Shaping a minibinder against Streptococcus RimM

The target sequence, from the Streptococcus 16S rRNA processing protein RimM: MAIIDDLMELYSNGWEASFDYNGQQCWVFPKSVNDIIVVIGEKEYQATSFGELISLEVDETTLIAIMDGLEVQYY

The starting binder, a 91-residue minibinder: MTKQQRKRLIEIAERRIEQEENPEEYGEWYVERAAGRTKMYVKEISKLLTSEQRKELLKKAKELEKVAEEKLYAARAELYRFILEDILLKQ

Folding the sequences together gives this model.
């Protein structure tokens, strides 16, 4: 739940997030309320709403599951 | 500051300079939040700086509060250039 709260704050304020996953640099980058870019290493995903962002599937897991327990920096 | 943190901060600063110098290339929602993003970036990088670097950076960032709105894009770009060139890339 903490990650979802953090992402809501990012979404509301237009901040950017950065974190490391499996040695790869990752980003969450809200360009608009309907265009949130998620980069997981070399793969790029798009969410078109906050609901889609928190449900976003990455490979065989979700963005939320990936971010859970990681040190995430917001900018 | 770790090598990875430095690389990340460099990439953000370069992107922010582009955004502030070309605001018309971005959506209004995103551009309107530039002041807040700048505050967050300054807050986060300040945690990784020496006391002397942090004092100078915060002074420069505070000067943005006195900048007329129509000049804010250029002023923020200059702040990010200072951070990039004088802090992050300085050898």
């Amino acid at each position: 739940m903490a990650i979802i709260d953090d992402l809501m704050e990012l979404y509301s304020n237009g901040w950017e997030a950065s974190f490391d996953y499996n040695g790869q640099q990752c980003w969450v980058f809200p360009k608009s309320v309907n265009d949130i870019i998620v980069v997981i290493g070399e793969k790029e995903y798009q969410a078109t709403s906050f609901g889609e962002l928190i449900s976003l599937e990455v490979d065989e897991t979700t963005l939320i599951a990936i971010m859970d327990g990681l040190e995430v920096q917001y900018y | 500051m770790t090598k990875q943190q430095r690389k990340r901060l460099i990439e953000i600063a370069e992107r922010r300079i582009e955004q502030e110098e070309n605001p018309e290339e971005y959506g209004e929602w995103y551009v309107e939040r530039a002041a807040g993003r700048t505050k967050m970036y300054v807050k986060e990088i300040s945690k990784l700086l020496t006391s002397e670097q942090r004092k100078e950076l915060l002074k420069k960032a505070k000067e943005l509060e006195k900048v007329a709105e129509e000049k804010l894009y250029a002023a923020r770009a200059e702040l990010y250039r200072f951070i990039l060139e004088d802090i992050l890339l300085k050898q």

The site was largely a strand surface carrying the target's Glu16, Trp27, Phe29, Tyr74 and Tyr75, bordered by its Gly14–Trp15 loop. The binder met it with helices 1 and 2. All structures and changes in binding here were computed, not measured. Each round mutated the best design so far, the parent.

Round 1 made E11Q+E44Q, and the bottom line was improved predicted binding. On helix 1, Gln11 hydrogen-bonded to the target's Gln25, which the glutamate had only grazed. On helix 2, Gln44 still lay against the target's Tyr75 and added a hydrogen bond to its Tyr74 backbone. An amide can donate hydrogen bonds where a carboxylate cannot, which may have helped at either position. Both mutations were kept.

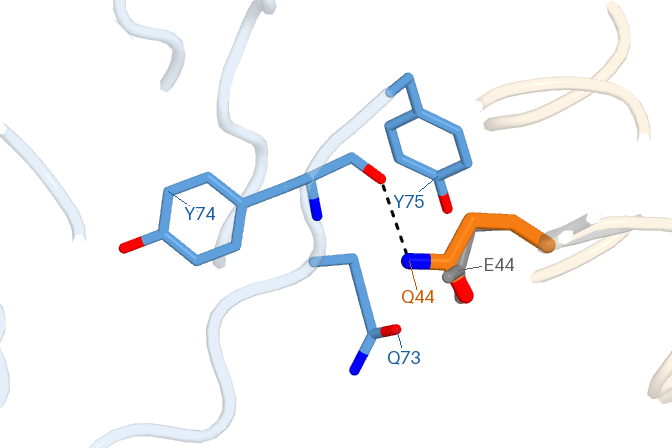
E44Q beside the target's Gln73, Tyr74 and Tyr75, with the old side chain gray, the new one orange and target residues blue. Only one of the repeated predictions is pictured each time, with dashes for its possible hydrogen bonds; a bond that most other predictions lack is treated as absent in the text.

In round 2, I12Y+G36V was predicted to be strongly detrimental. Ile12 on helix 1 had sat against the target's Trp27 and Tyr75; tyrosine hydrogen-bonded to its Glu16 but lost Tyr75. Position 36 on helix 2 remained marginal to the interface. Added bulk at either position may have disturbed the fit.

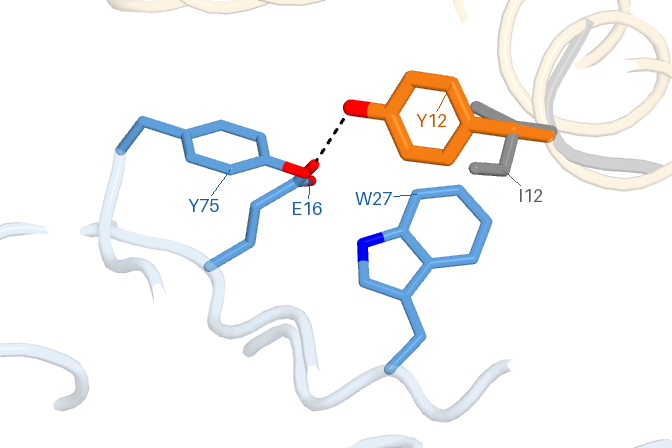
I12Y with the target's Glu16, Trp27 and Tyr75, the old binder overlaid on the new pose.

Round 3's I12L+R16L variant was expected to bind far worse. No reliable pose emerged, leaving no new contacts to interpret. Leucine could not supply Arg16's salt bridge to the target's Glu16 or its hydrogen bond to the Tyr75 backbone, though reshaping Ile12 may also have mattered.

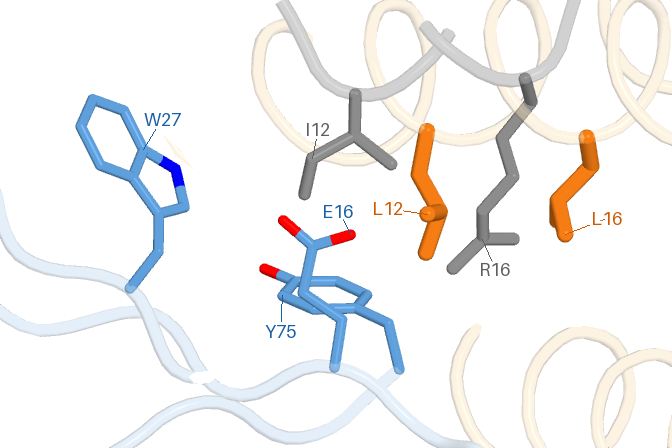
I12L+R16L with the target's Glu16, Trp27 and Tyr75.

Round 4, R33H+Q44F, came out with poorer predicted binding. The shorter His33 on helix 2 touched the target's Asn13 and Gly14 but lost arginine's hydrogen bond to the Ser12 backbone. Phe44 met the target's Gln73 and Tyr75 but could not bond to Tyr74. Extra packing apparently did not repay the lost backbone bonds.

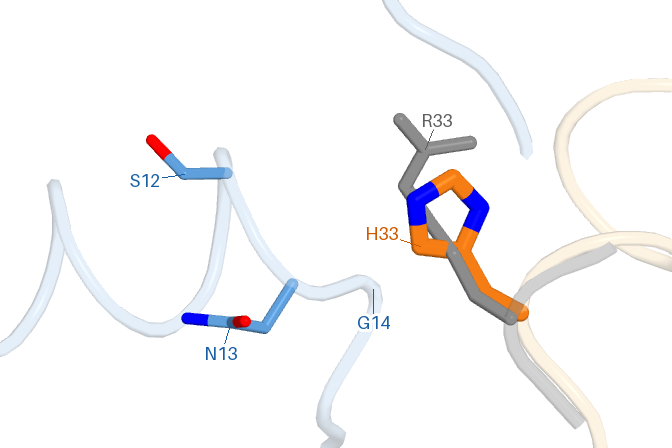
R33H beside the target's Ser12, Asn13 and Gly14.

Applied in round 5, R8F+R15Q was predicted to harm binding severely. On helix 1, Phe8 spread over the target's Glu16 to Ser18, Trp27 and Tyr75, giving up arginine's salt bridge to Asp20. Gln15 rested on the target's Phe29, without Arg15's salt bridge to Glu16. Either the ring or the lost charges could have been responsible.

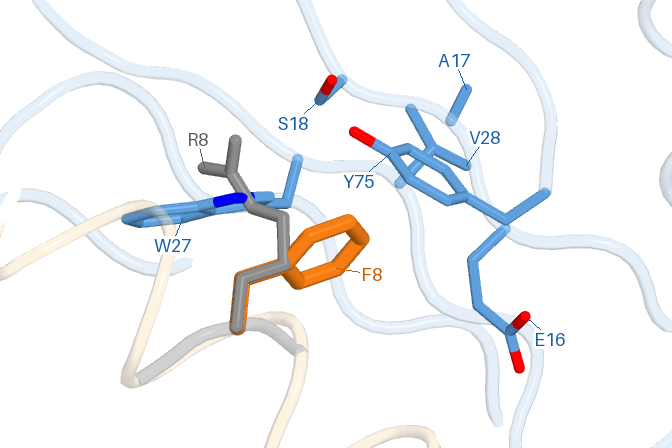
R8F with the target's Glu16, Ala17, Ser18, Trp27 and Tyr75, the old binder overlaid on the new pose.

For round 6's R8V variant, the modelled interface bound better. Valine gave up the salt bridge to the target's Asp20 and the hydrogen bond to Ser18, but stayed against Trp27 and Tyr75. The binder's Gln4 switched its hydrogen bond from the target's Asp20 to Gln25. This lone mutation suggested that compact, nonpolar packing suited the spot better than a long, charged side chain. It joined the parent.

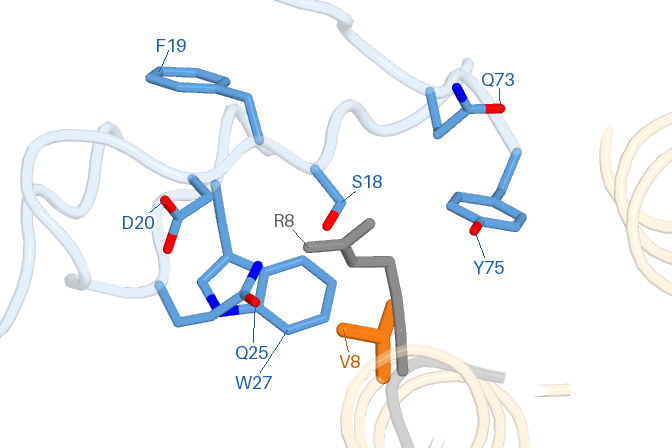
R8V among the target's Ser18, Asp20, Gln25, Trp27 and Tyr75.

Round 7 tried R37A+Y41F, with much poorer predicted binding as the result. Arg37 on helix 2 had hydrogen-bonded to the target's Gly14 backbone and lain along Trp15 and Glu16. The binder now took a different pose, with Ala37 on the target's Tyr75 and the formerly peripheral position 41 on Trp27 and Tyr75. Losing arginine's hold on the loop plausibly allowed the shift.

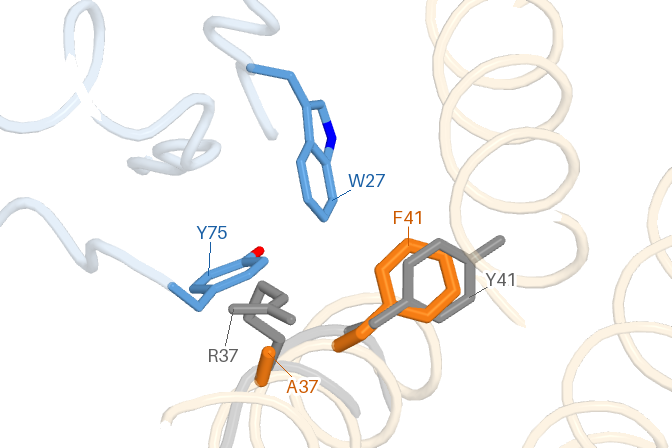
R37A+Y41F with the target's Trp27 and Tyr75, the old binder overlaid on the new pose.

In round 8, V8F+L9I was computed to be highly detrimental. Ile9 kept leucine's contact with the target's Tyr75, while Phe8 left that ring and reached Ser18, Phe19 and Gln25. Phenylalanine had now accompanied a large setback twice, hinting that it was too bulky here, although it was never tested alone.

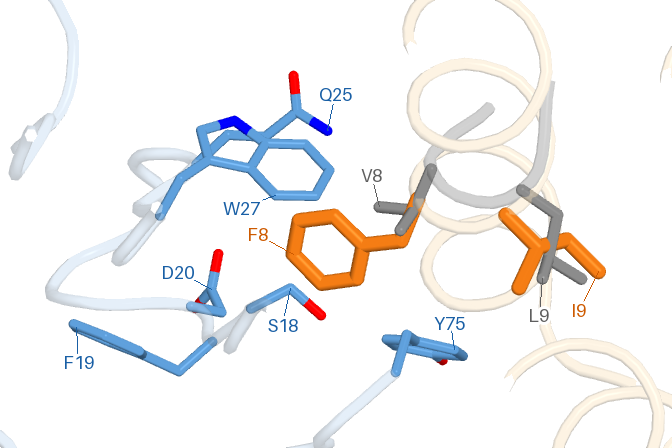
V8F+L9I near the target's Ser18, Phe19, Gln25, Trp27 and Tyr75.

Round 9's Y30F+M40Q variant was predicted to bind better. On helix 2, Phe30 lost tyrosine's hydrogen bond to the target's Glu16 but added Phe29 to its contact with Lys31. Gln40 preserved methionine's packing against the target's Trp15, Tyr74 and Tyr75 and also bonded to the Tyr74 backbone. Either the ring contact or the new bond could explain the gain, and both mutations went forward.

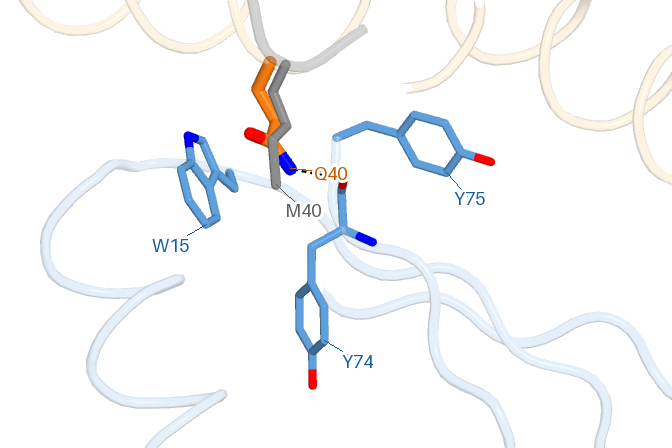
M40Q against the target's Trp15, Tyr74 and Tyr75.

The outcome of round 10, F30M+R37K, was weaker predicted binding. Met30 retained the target's Lys31 but lost Phe29. Lys37 touched only the target's Gly14, without the backbone bond or Trp15 contact. Keeping the charge did not reproduce what arginine's broad guanidinium group had done.

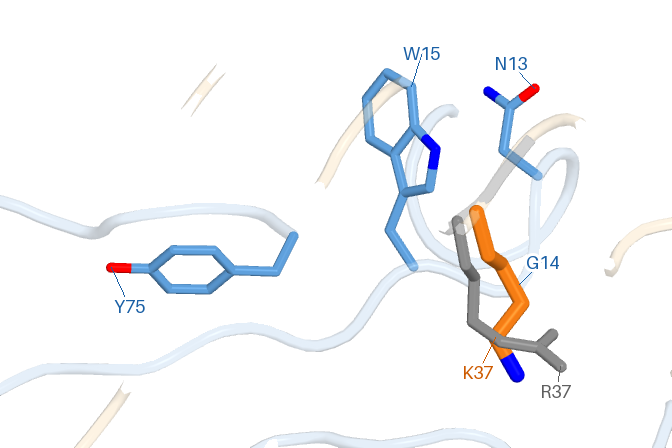
R37K near the target's Asn13, Gly14, Trp15 and Tyr75.

Round 11's Q19N+W29F was predicted to be very damaging. Asn19 on helix 1 lost a faint contact with the target's Phe29. On helix 2, the phenylalanine replacing Trp29 touched the same target residues, Gly14 and Pro30 through Val33, but the binder's neighbouring Phe30 lost its packing. The smaller ring may have supported this end less well.

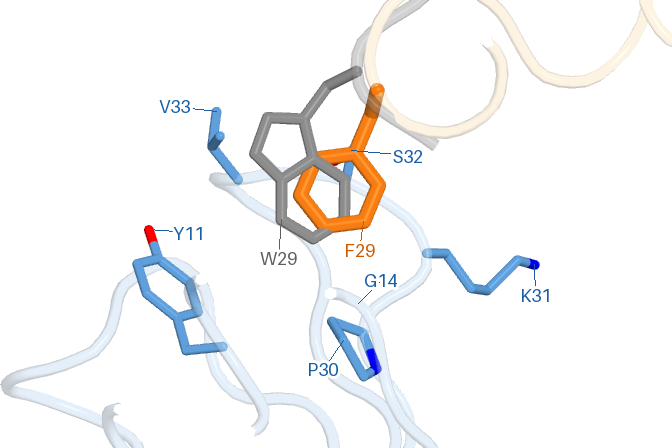
W29F against the target's Gly14, Pro30, Lys31, Ser32 and Val33.

With Q44P in round 12, the modelled interface bound far worse. Proline still touched the target's Tyr75 but could not hydrogen-bond to the Tyr74 backbone. Lacking a backbone NH, it probably also strained helix 2.

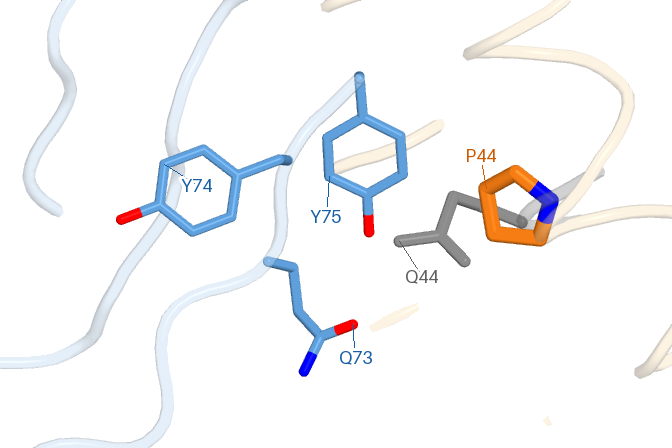
Q44P beside the target's Gln73, Tyr74 and Tyr75.

Round 13, Q11P+R16V, gave much poorer predicted binding. Pro11 touched the target's Trp27, as glutamine had in this parent, but risked distorting helix 1. Val16 made no lasting contact, forfeiting the links to the target's Glu16 and Tyr75. As in round 3, removing Arg16 coincided with a large loss.

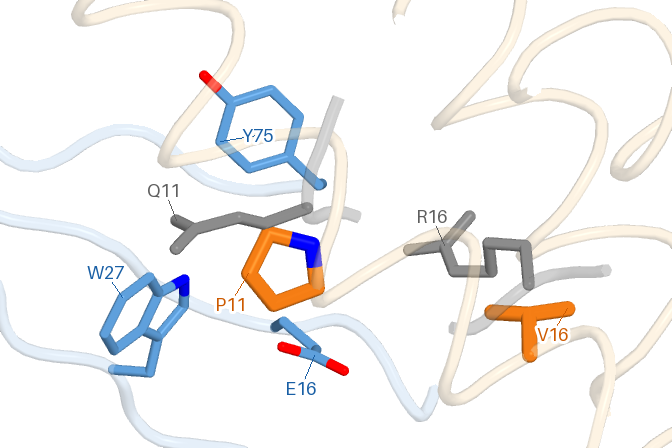
Q11P+R16V with the target's Glu16, Trp27 and Tyr75.

In round 14, V8N+Q40R was expected to be strongly detrimental. Asn8 hydrogen-bonded to the target's Ser18 and Gln25 but left Trp27. Arg40 kept the bond to the target's Tyr74 backbone while packing less against that residue. The binder's Ile12 also lost the target's Trp27, and its Arg15 lost the salt bridge, so the new hydrogen bonds seemed a poor trade.

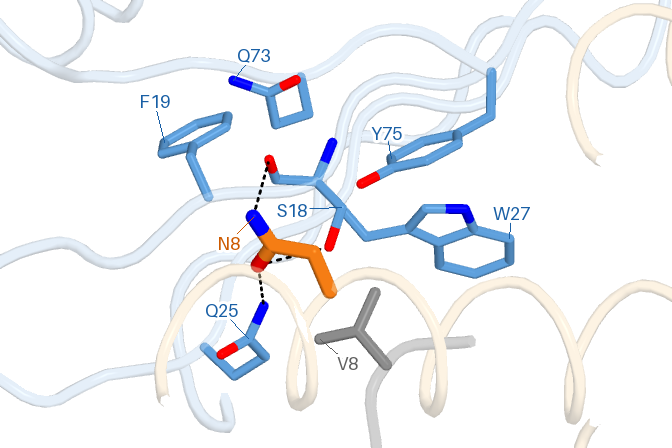
V8N among the target's Ser18, Gln25, Trp27 and Tyr75.

Round 15's Q40N+Q44R variant was predicted to bind worse. Both new side chains still bonded to the target's Tyr74 backbone, and Arg44 stayed on Tyr75. The shorter Asn40, however, packed only against the target's Trp15, losing both tyrosines, so glutamine's reach may have mattered.

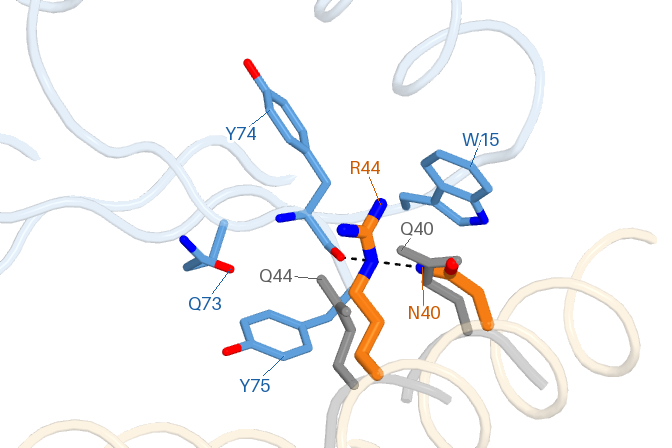
Q40N+Q44R beside the target's Trp15, Gln73, Tyr74 and Tyr75.

Round 16, R15S+F30Y, yielded far poorer predicted binding. Ser15 fell short of the target, losing the Glu16 salt bridge and Trp27 contact. Tyr30 regained its hydrogen bond to the target's Glu16 but left Phe29. Since earlier parents had tolerated Tyr30, losing Arg15 was the likelier main cause.

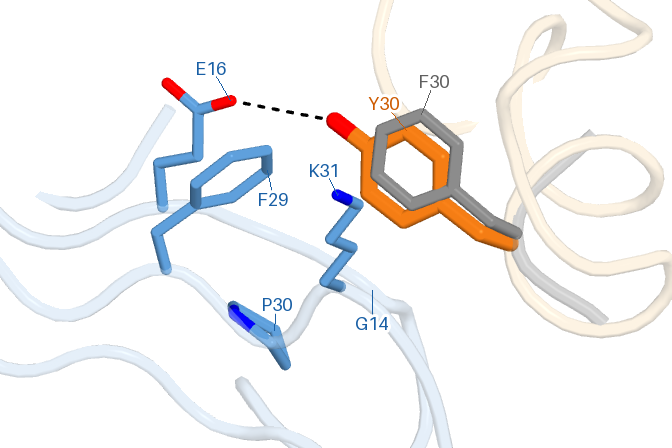
F30Y near the target's Glu16, Phe29, Pro30 and Lys31.

The best design was the parent from round 9, carrying R8V+E11Q+Y30F+M40Q+E44Q. It had a confidently modelled interface and was predicted to bind far better than the start.

Its sequence: MTKQQRKVLIQIAERRIEQEENPEEYGEWFVERAAGRTKQYVKQISKLLTSEQRKELLKKAKELEKVAEEKLYAARAELYRFILEDILLKQ

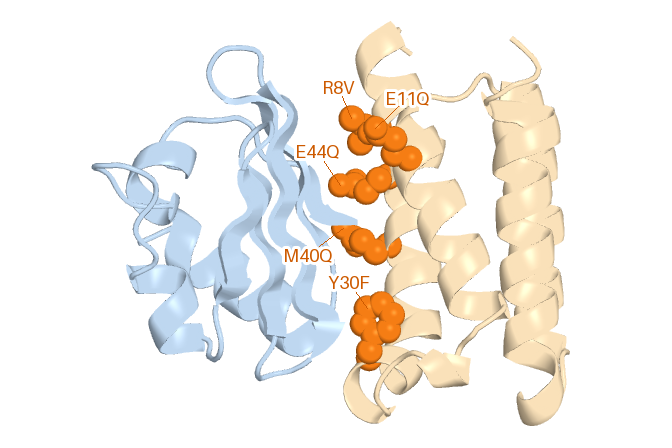
The whole final complex, with the target pale blue, the binder pale orange and side chains differing from the start as orange spheres.

On helix 1, the predictions favored compact nonpolar side chains, Val8, Leu9 and Ile12, over the target's Trp27 and Tyr75, with neutral Gln11 alongside and Arg15 and Arg16 pairing with the target's Glu16. On helix 2, they favored the aromatic Trp29 and Phe30 against the target's stretch from Phe29 to Val33. They also favored long hydrogen-bonding side chains that reached the target's backbone: Arg33 to Ser12, Arg37 to Gly14, and Gln40 and Gln44 to Tyr74.

The predictions argued against rings at binder positions 8 and 12, prolines within the helices, shorter side chains at 29 and 40, and replacing the four arginines just named. Most of that evidence came from paired mutations, so individual positions remain uncertain. The clearest single lesson, from R8V, was that a small side chain resting on the target's aromatic rings could give better predicted binding than one forming a salt bridge.